The target is a repressor protein, or possibly one domain of it, and the binder is a 126-residue nanobody.

Target sequence: MFSQNLKYLREKKGMEQLDLAKALGRKSASSISEWEKGKYTPKMKTLNEISKLFNVNIDDLMTKDLSSDQNPETIAAHLDYSDLTEEEQKEVENFIDYIRNRRK

Starting nanobody: QVQLVESGGGSVQAGGSLRLSCAASGNTLSVLTVGWFRQAPGKEREGVAALKVYSDKTYYADSVKGRFTVSLDNAKNTVYLQMNSLKPEDTALYYCAAADYYLGRTWRDPSKYKYWGQGTQVTVSA

Folding the sequences together gives this model.
Amino acid sequence: MFSQNLKYLREKKGMEQLDLAKALGRKSASSISEWEKGKYTPKMKTLNEISKLFNVNIDDLMTKDLSSDQNPETIAAHLDYSDLTEEEQKEVENFIDYIRNRRK
Amino acid sequence: QVQLVESGGGSVQAGGSLRLSCAASGNTLSVLTVGWFRQAPGKEREGVAALKVYSDKTYYADSVKGRFTVSLDNAKNTVYLQMNSLKPEDTALYYCAAADYYLGRTWRDPSKYKYWGQGTQVTVSA
């Protein structure tokens, strides 16, 4: 479960593998890639850092399918439209708010 | 929990420079976006600049591009806002804010930020 959960949490936060590597004090994404492929499990010190970064229990990280909890906010946070004008950005934000409120 | 404390505000003449600091404590590993906001008397709070913490990406309001620079010192868990060529219209209460997601387009939206500092006053006289 760890490898699947690591990828899910990283993507949910909008991070690339290199971003997570830097957060964990690593120079390259290679360890992150190997962990997400299931080839290695990080040591307990690194698991504690991942737990703090994503604010999840290590037990849940290792044993639960965290991807079963779908959150629309993750989709909106993942989008990058920095090439839009401020007016266009506001239009997109208003549309996102409309969709969120429609579900209620 | 994350606590944010701003410092470095003050009074300066137009054309001057100030550097604001935003020191983070608590679970700082979970802080993924830091934004700077400002609020002048009688106006809405507006986004000034933002930084994705483990990325090279920064964002600026058009009114401050080329004058303000956001940067990060990971060793001190501190984000800086370097403000150069200050103008009287930059006078405001400046806040730092943090989110536990990477914010792109929504970096200007104060509602996307979970943690807030108390603010530091910047006053620019003509």

The site is mostly helical, spanning target residues K12, K13, D19, K22, A23, E49, K52 and L53, with G14 and M15 in a loop. All three nanobody binding loops reach it at the start, and CDR3 also extends to target residues between A77 and R100. Numbering is sequential along each chain, with no antibody scheme applied.

All structures and outcomes here are computed predictions, and none comes from an experiment. Each step alters the template, meaning the best design so far, and is compared with it.

## Step 1: L32→V

Can valine replace the binder's L32, a CDR1 leucine resting against target K13 and M15? The change is predicted to diminish binding. Valine keeps both partners, and binder residues S30 and Y54 gain contacts, but the losses include the salt bridge from binder D100 to target K13. The shorter side chain may disturb how neighbouring loops settle.

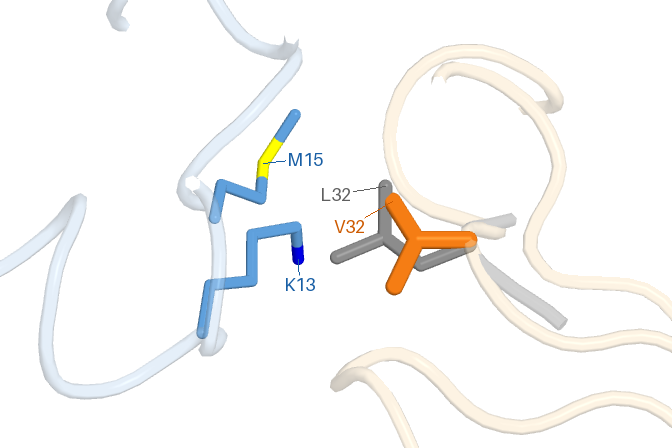
L32→V beside target K13 and M15, with the old side chain in gray, the new one in orange and target residues in blue. Throughout, dashed lines are the polar contacts of just the one model drawn; the text counts only contacts that most of the models share.

## Step 2: Y102→W

In CDR3, Y102 forms a backbone-to-backbone hydrogen bond with target K13 and lies against G14, M15 and D19. What does tryptophan do here? The modelled interaction gets much weaker, and no reliable binding pose emerges. The double ring is probably too bulky for this spot.

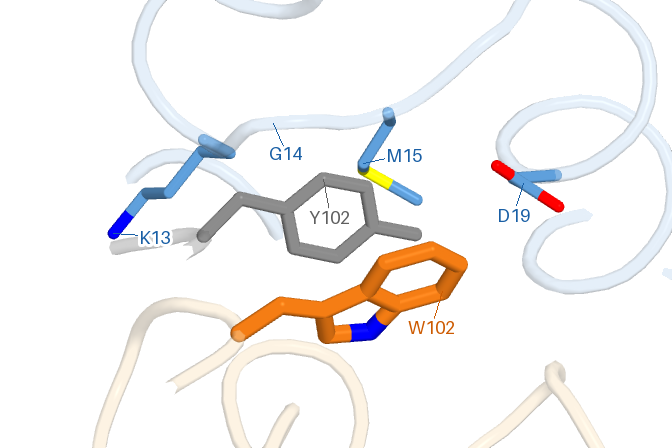
Y102→W with target K13, G14, M15 and D19.

## Step 3: S30→Y

The binder's S30, in CDR1, only grazes target K52 and L53. What if it becomes tyrosine? This is predicted to be very harmful, leaving the nanobody without a dependable placement. There may be too little room for an aromatic ring beside the target helix.

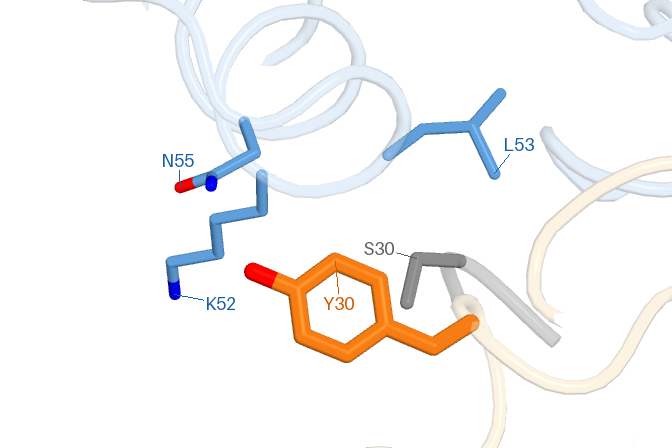
S30→Y with target K52, L53 and N55.

## Step 4: R105→K

R105 in CDR3 leans on target Y81 and Q89 and hydrogen-bonds to the backbone of L84. How does lysine compare? Predicted binding is about the same, and the template stays. Lysine keeps the positive charge but touches target S82 instead, suggesting that arginine's particular contacts contribute little.

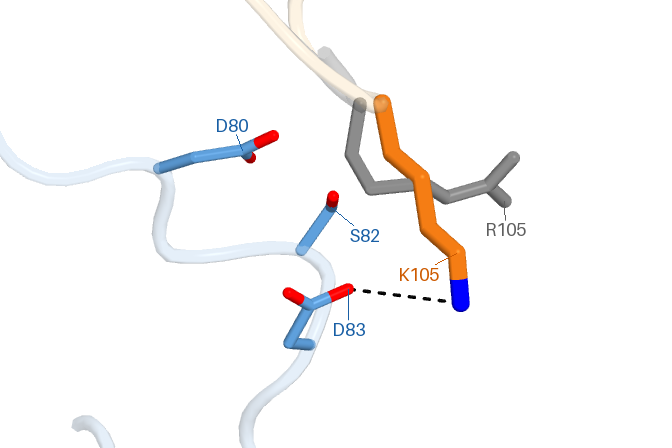
R105→K near target D80, S82 and D83, with the old binder laid onto the new pose.

## Step 5: Y54→V + G104→Y

Y54 in CDR2 covers target D19, K22 and A23, while G104 in CDR3 has no steady partner. What happens with valine at the first and tyrosine at the second? The pair is predicted to diminish binding sharply, and no pose can be trusted. Losing the broad ring or a flexible glycine could each be costly, but their effects cannot be separated.

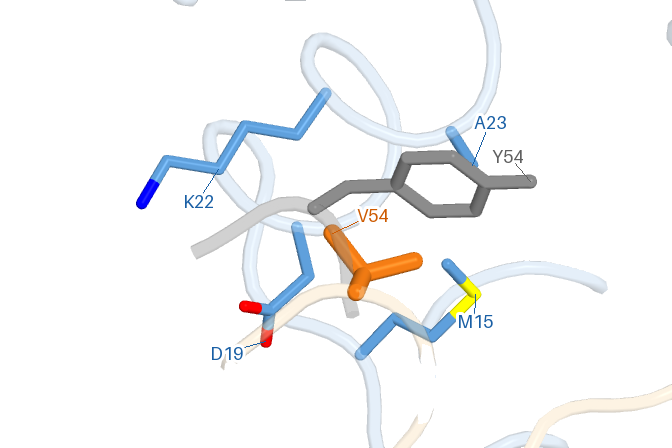
Y54→V with target M15, D19, K22 and A23.

## Step 6: T106→A

What comes of trimming T106, a CDR3 residue touching target E93, to alanine? The change is predicted to be harmless but brings no gain, so it is not kept. Alanine merely brushes target A77, which binder Y101 stops touching. Neither lost contact appears important.

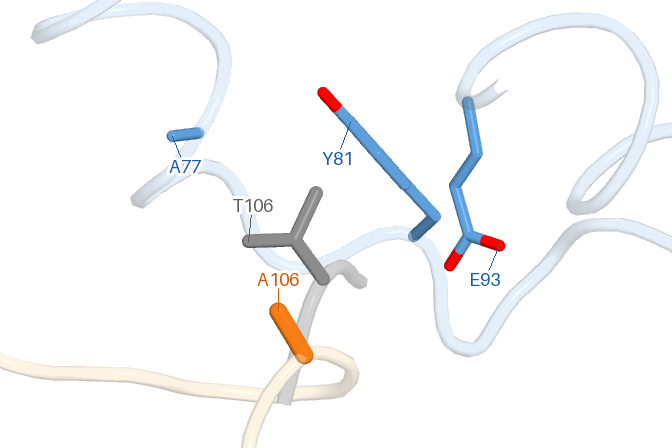
T106→A with target A77, Y81 and E93.

## Step 7: Y102→G

Binder Y102 holds target K13 through its backbone and also meets G14, M15 and D19. How does glycine, with no side chain, fare? The modelled interaction becomes far weaker, with no convincing pose. Glycine could in principle make the same hydrogen bond, so a side chain is probably needed to cover the surface or steady the loop.

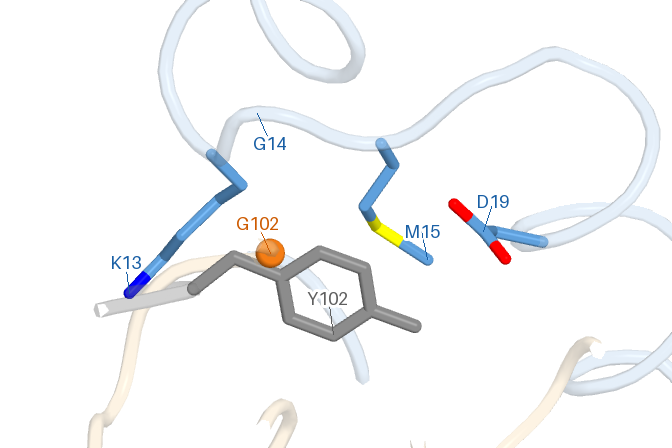
Y102→G with target K13, G14, M15 and D19.

## Step 8: L32→M + R105→V

Binder L32 sits against target K13 and M15, and binder R105 reaches Y81, L84 and Q89. What if they become methionine and valine? Together they are predicted to be very harmful, and the pose becomes uncertain. Methionine may fit less neatly than leucine, or the β-branched valine may strain CDR3, but neither is tested alone.

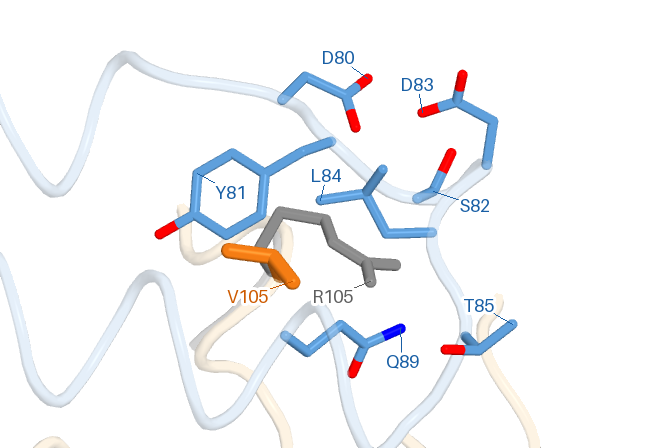
R105→V near target Y81, L84 and Q89, with the variant laid onto the earlier pose.

## Step 9: R108→N

Does it matter if R108, a CDR3 residue with no lasting target contact, becomes asparagine? The modelled interaction is essentially unchanged, and the template stands. Asparagine finds no partner either, and binder Y101 again loses target A77. The positive charge here seems dispensable.

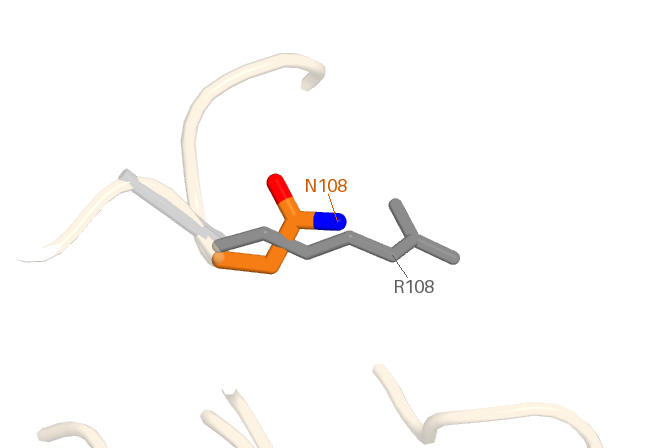
R108→N, with the old binder laid onto the new pose and no target residue close enough to draw.

## Step 10: S30→I

How does isoleucine fare in place of binder S30, which skims target K52 and L53? It is predicted to diminish binding. Isoleucine does settle against L53, but the pose shifts, binder N27 loses its hydrogen bond and packing with target K52, and binder Y101 leaves A77. Taken with the tyrosine result, this suggests that bulk here pushes CDR1 out of place.

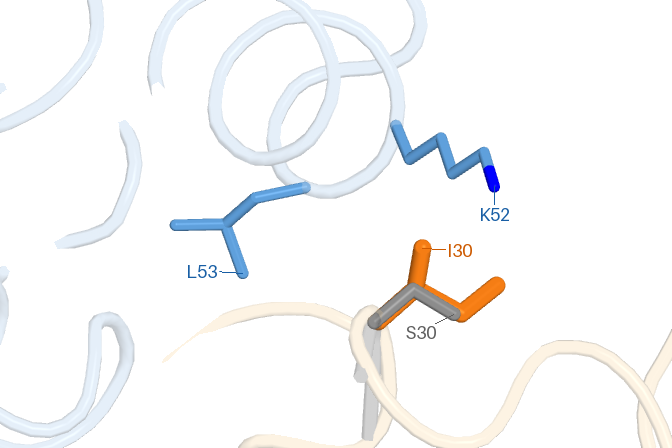
S30→I near target K52 and L53, with the old binder laid onto the new pose.

## Step 11: Y102→M

What about methionine for binder Y102, the residue bonded to target K13 and lying over G14, M15 and D19? This is predicted to boost binding, and the variant becomes the template.

Methionine keeps the backbone hydrogen bond and the same partners, while outlying contacts with target A77 and Q89 disappear. The contacts alone do not explain the gain. A slim, flexible, nonpolar chain may fit around target M15 better than either ring, while supplying the surface that glycine lacks.

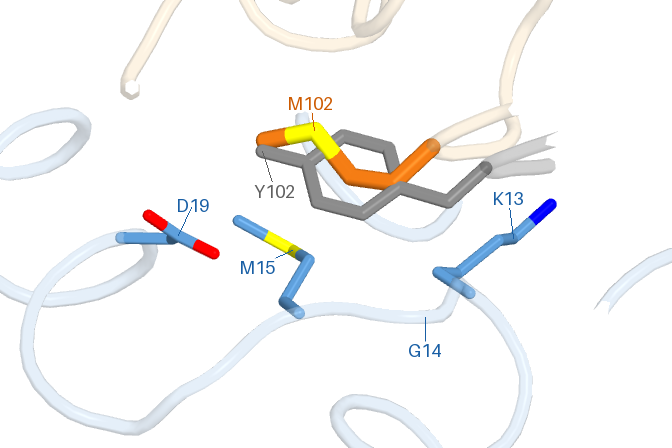
Y102→M with target K13, G14, M15 and D19.

## Step 12: Y54→K + Y101→R

In the new template, Y54 meets target D19, K22 and A23, and Y101 in CDR3 meets target K12, K13 and H78. Can lysine and arginine take their places? The modelled interaction gets much weaker, and no clear pose is found. Both changes put positive charge near target lysines, so repulsion is plausible, though either could be responsible.

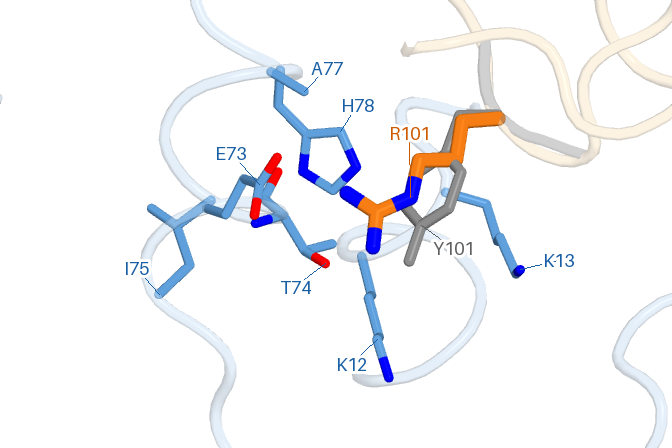
Y101→R near target K12, K13 and H78, with the variant laid onto the earlier pose.

## Step 13: D100→R + Y101→G

D100 in CDR3 holds target K13 with a salt bridge and a backbone hydrogen bond, while its neighbour Y101 touches target K12, K13 and H78. What do arginine and glycine do here? They are predicted to diminish binding greatly, leaving no credible pose. Reversing the charge beside K13 is a likely cause, but removing the ring may matter as well.

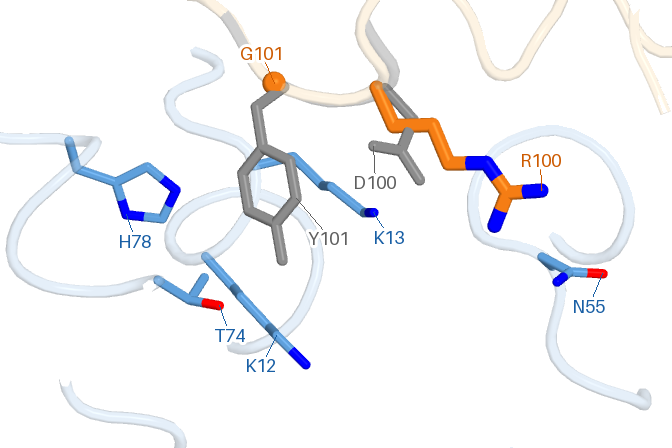
D100→R + Y101→G near target K12, K13 and H78, with the variant laid onto the earlier pose.

## Step 14: Y54→T

What if threonine replaces binder Y54, whose ring spans target D19, K22 and A23? The change is predicted to be harmful. Threonine reaches the same residues and even adds a hydrogen bond to D19, but the pose shifts. An exposed hydrogen bond competes with water and probably cannot repay the loss of a broad aromatic surface.

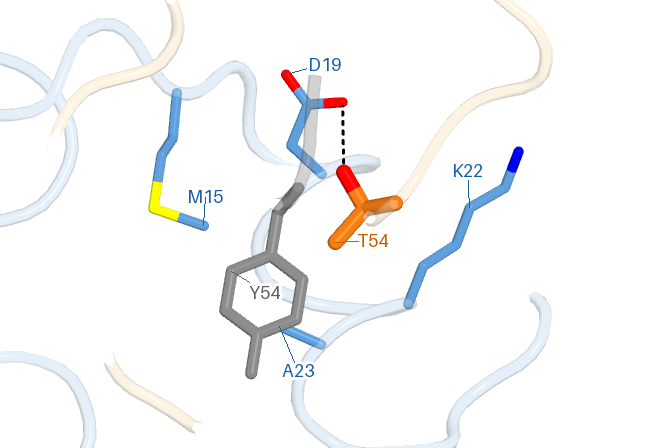
Y54→T with target M15, D19, K22 and A23.

## Step 15: N27→P + S55→M

N27 in CDR1 rests on target K52 and hydrogen-bonds to its backbone, while S55 in CDR2 lightly contacts target D19. How do proline and methionine fare? Predicted binding falls steeply, and the complex has no reliable arrangement. Proline cannot donate a hydrogen bond and methionine may crowd D19, so either could contribute.

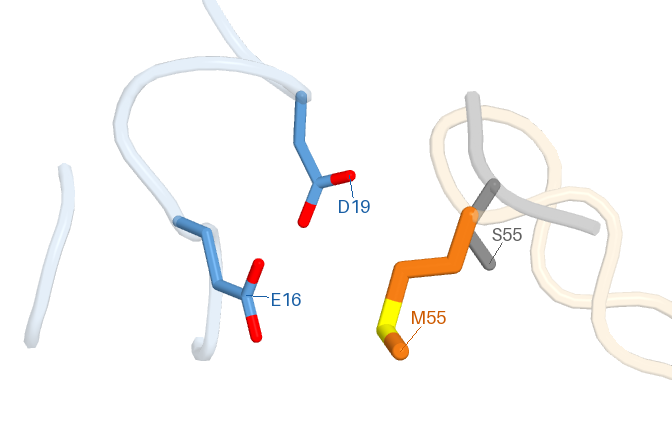
S55→M near target E16 and D19, with the variant laid onto the earlier pose.

## Step 16: S55→T

Threonine adds a methyl group to binder S55, at the edge of target D19. What difference does that make? The change is predicted to be very harmful, with no trustworthy pose. Serine's faint contact does not explain so large an effect. A branched side chain may upset the shape of CDR2 next to Y54.

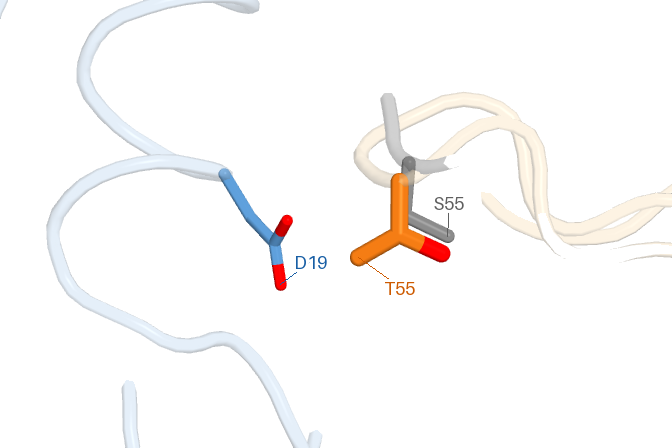
S55→T near target D19, with the variant laid onto the earlier pose.

## Step 17: G104→D + R105→L

In the template's CDR3, G104 just reaches target D80, while R105 lies against target Y81 and hydrogen-bonds to the backbone of A76. What happens with aspartate and leucine? The modelled interaction gets stronger, and both changes join M102 in the template.

Neither new residue has a steady target partner, so direct contacts do not explain the gain. A more negative loop may suit the lysine-rich site, or CDR3 may hold its shape better. The credit belongs to the pair.

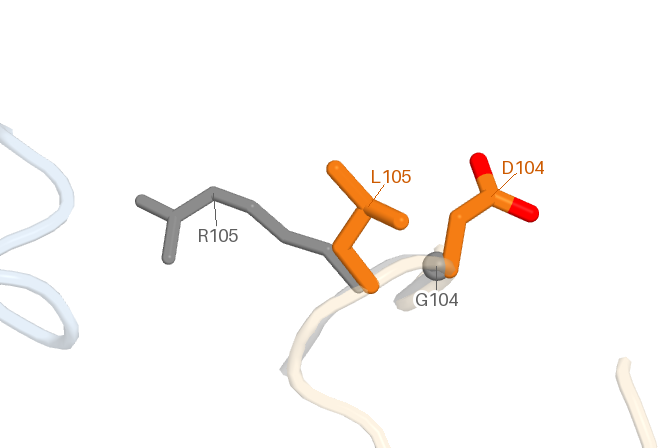
G104→D + R105→L, with the old binder laid onto the new pose and no target residue close enough to draw.

## Step 18: T106→R

Binder T106 now has no consistent target contact. Does a long, charged arginine alter anything? Predicted binding stays about level, and the template keeps threonine. The pose shifts, but arginine gains no steady partner. As with alanine, the position appears tolerant.

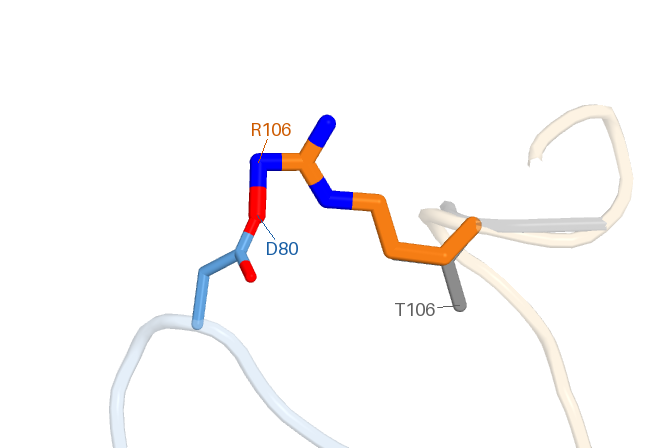
T106→R near target D80, with the old binder laid onto the new pose.

## What this target wants

The best design carries Y102→M + G104→D + R105→L. It is predicted to bind better than the starting nanobody, with moderate confidence in the modelled interface.

Final sequence: QVQLVESGGGSVQAGGSLRLSCAASGNTLSVLTVGWFRQAPGKEREGVAALKVYSDKTYYADSVKGRFTVSLDNAKNTVYLQMNSLKPEDTALYYCAAADYMLDLTWRDPSKYKYWGQGTQVTVSA

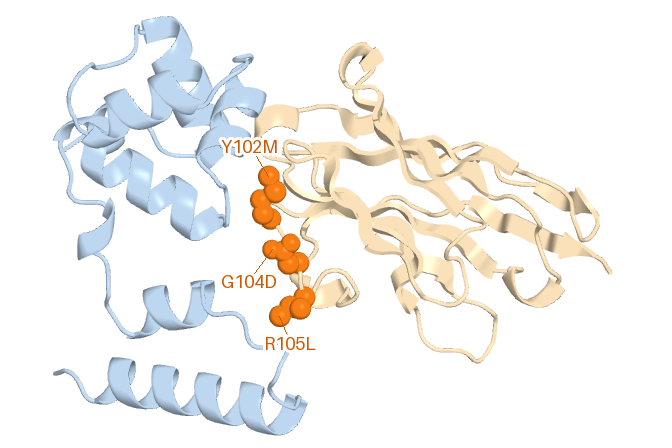
The final complex, with the target in pale blue, the binder in pale orange and the side chains that differ from the start as orange spheres.

The predictions favor a binder centred on target K13 and the loop after it. In CDR3, that means an acidic D100 to pair with K13, an aromatic Y101 against target K12 and K13, and a backbone hydrogen bond from position 102. Methionine does best at 102, ahead of tyrosine, while tryptophan and glycine do far worse. The case for D100 and Y101 is less direct, resting on their contacts and on combined changes.

In the binder's other loops, the predictions favor leucine over valine at 32, the broad ring of Y54 across target D19, K22 and A23, and small serines at 30 and 55. Binder N27 and L29 complete the interface at target K52 and E49. CDR3's contacts with the target's later residues appear expendable: binder positions 106 and 108 tolerate the changes tried, and D104 with L105 is favored without any steady contact.

The predictions argue against enlarging those serines, shrinking L32 or Y54 and, more tentatively, placing positive charge opposite the target's lysines. They also warn against accepting a new contact at the price of disturbing the fit already there.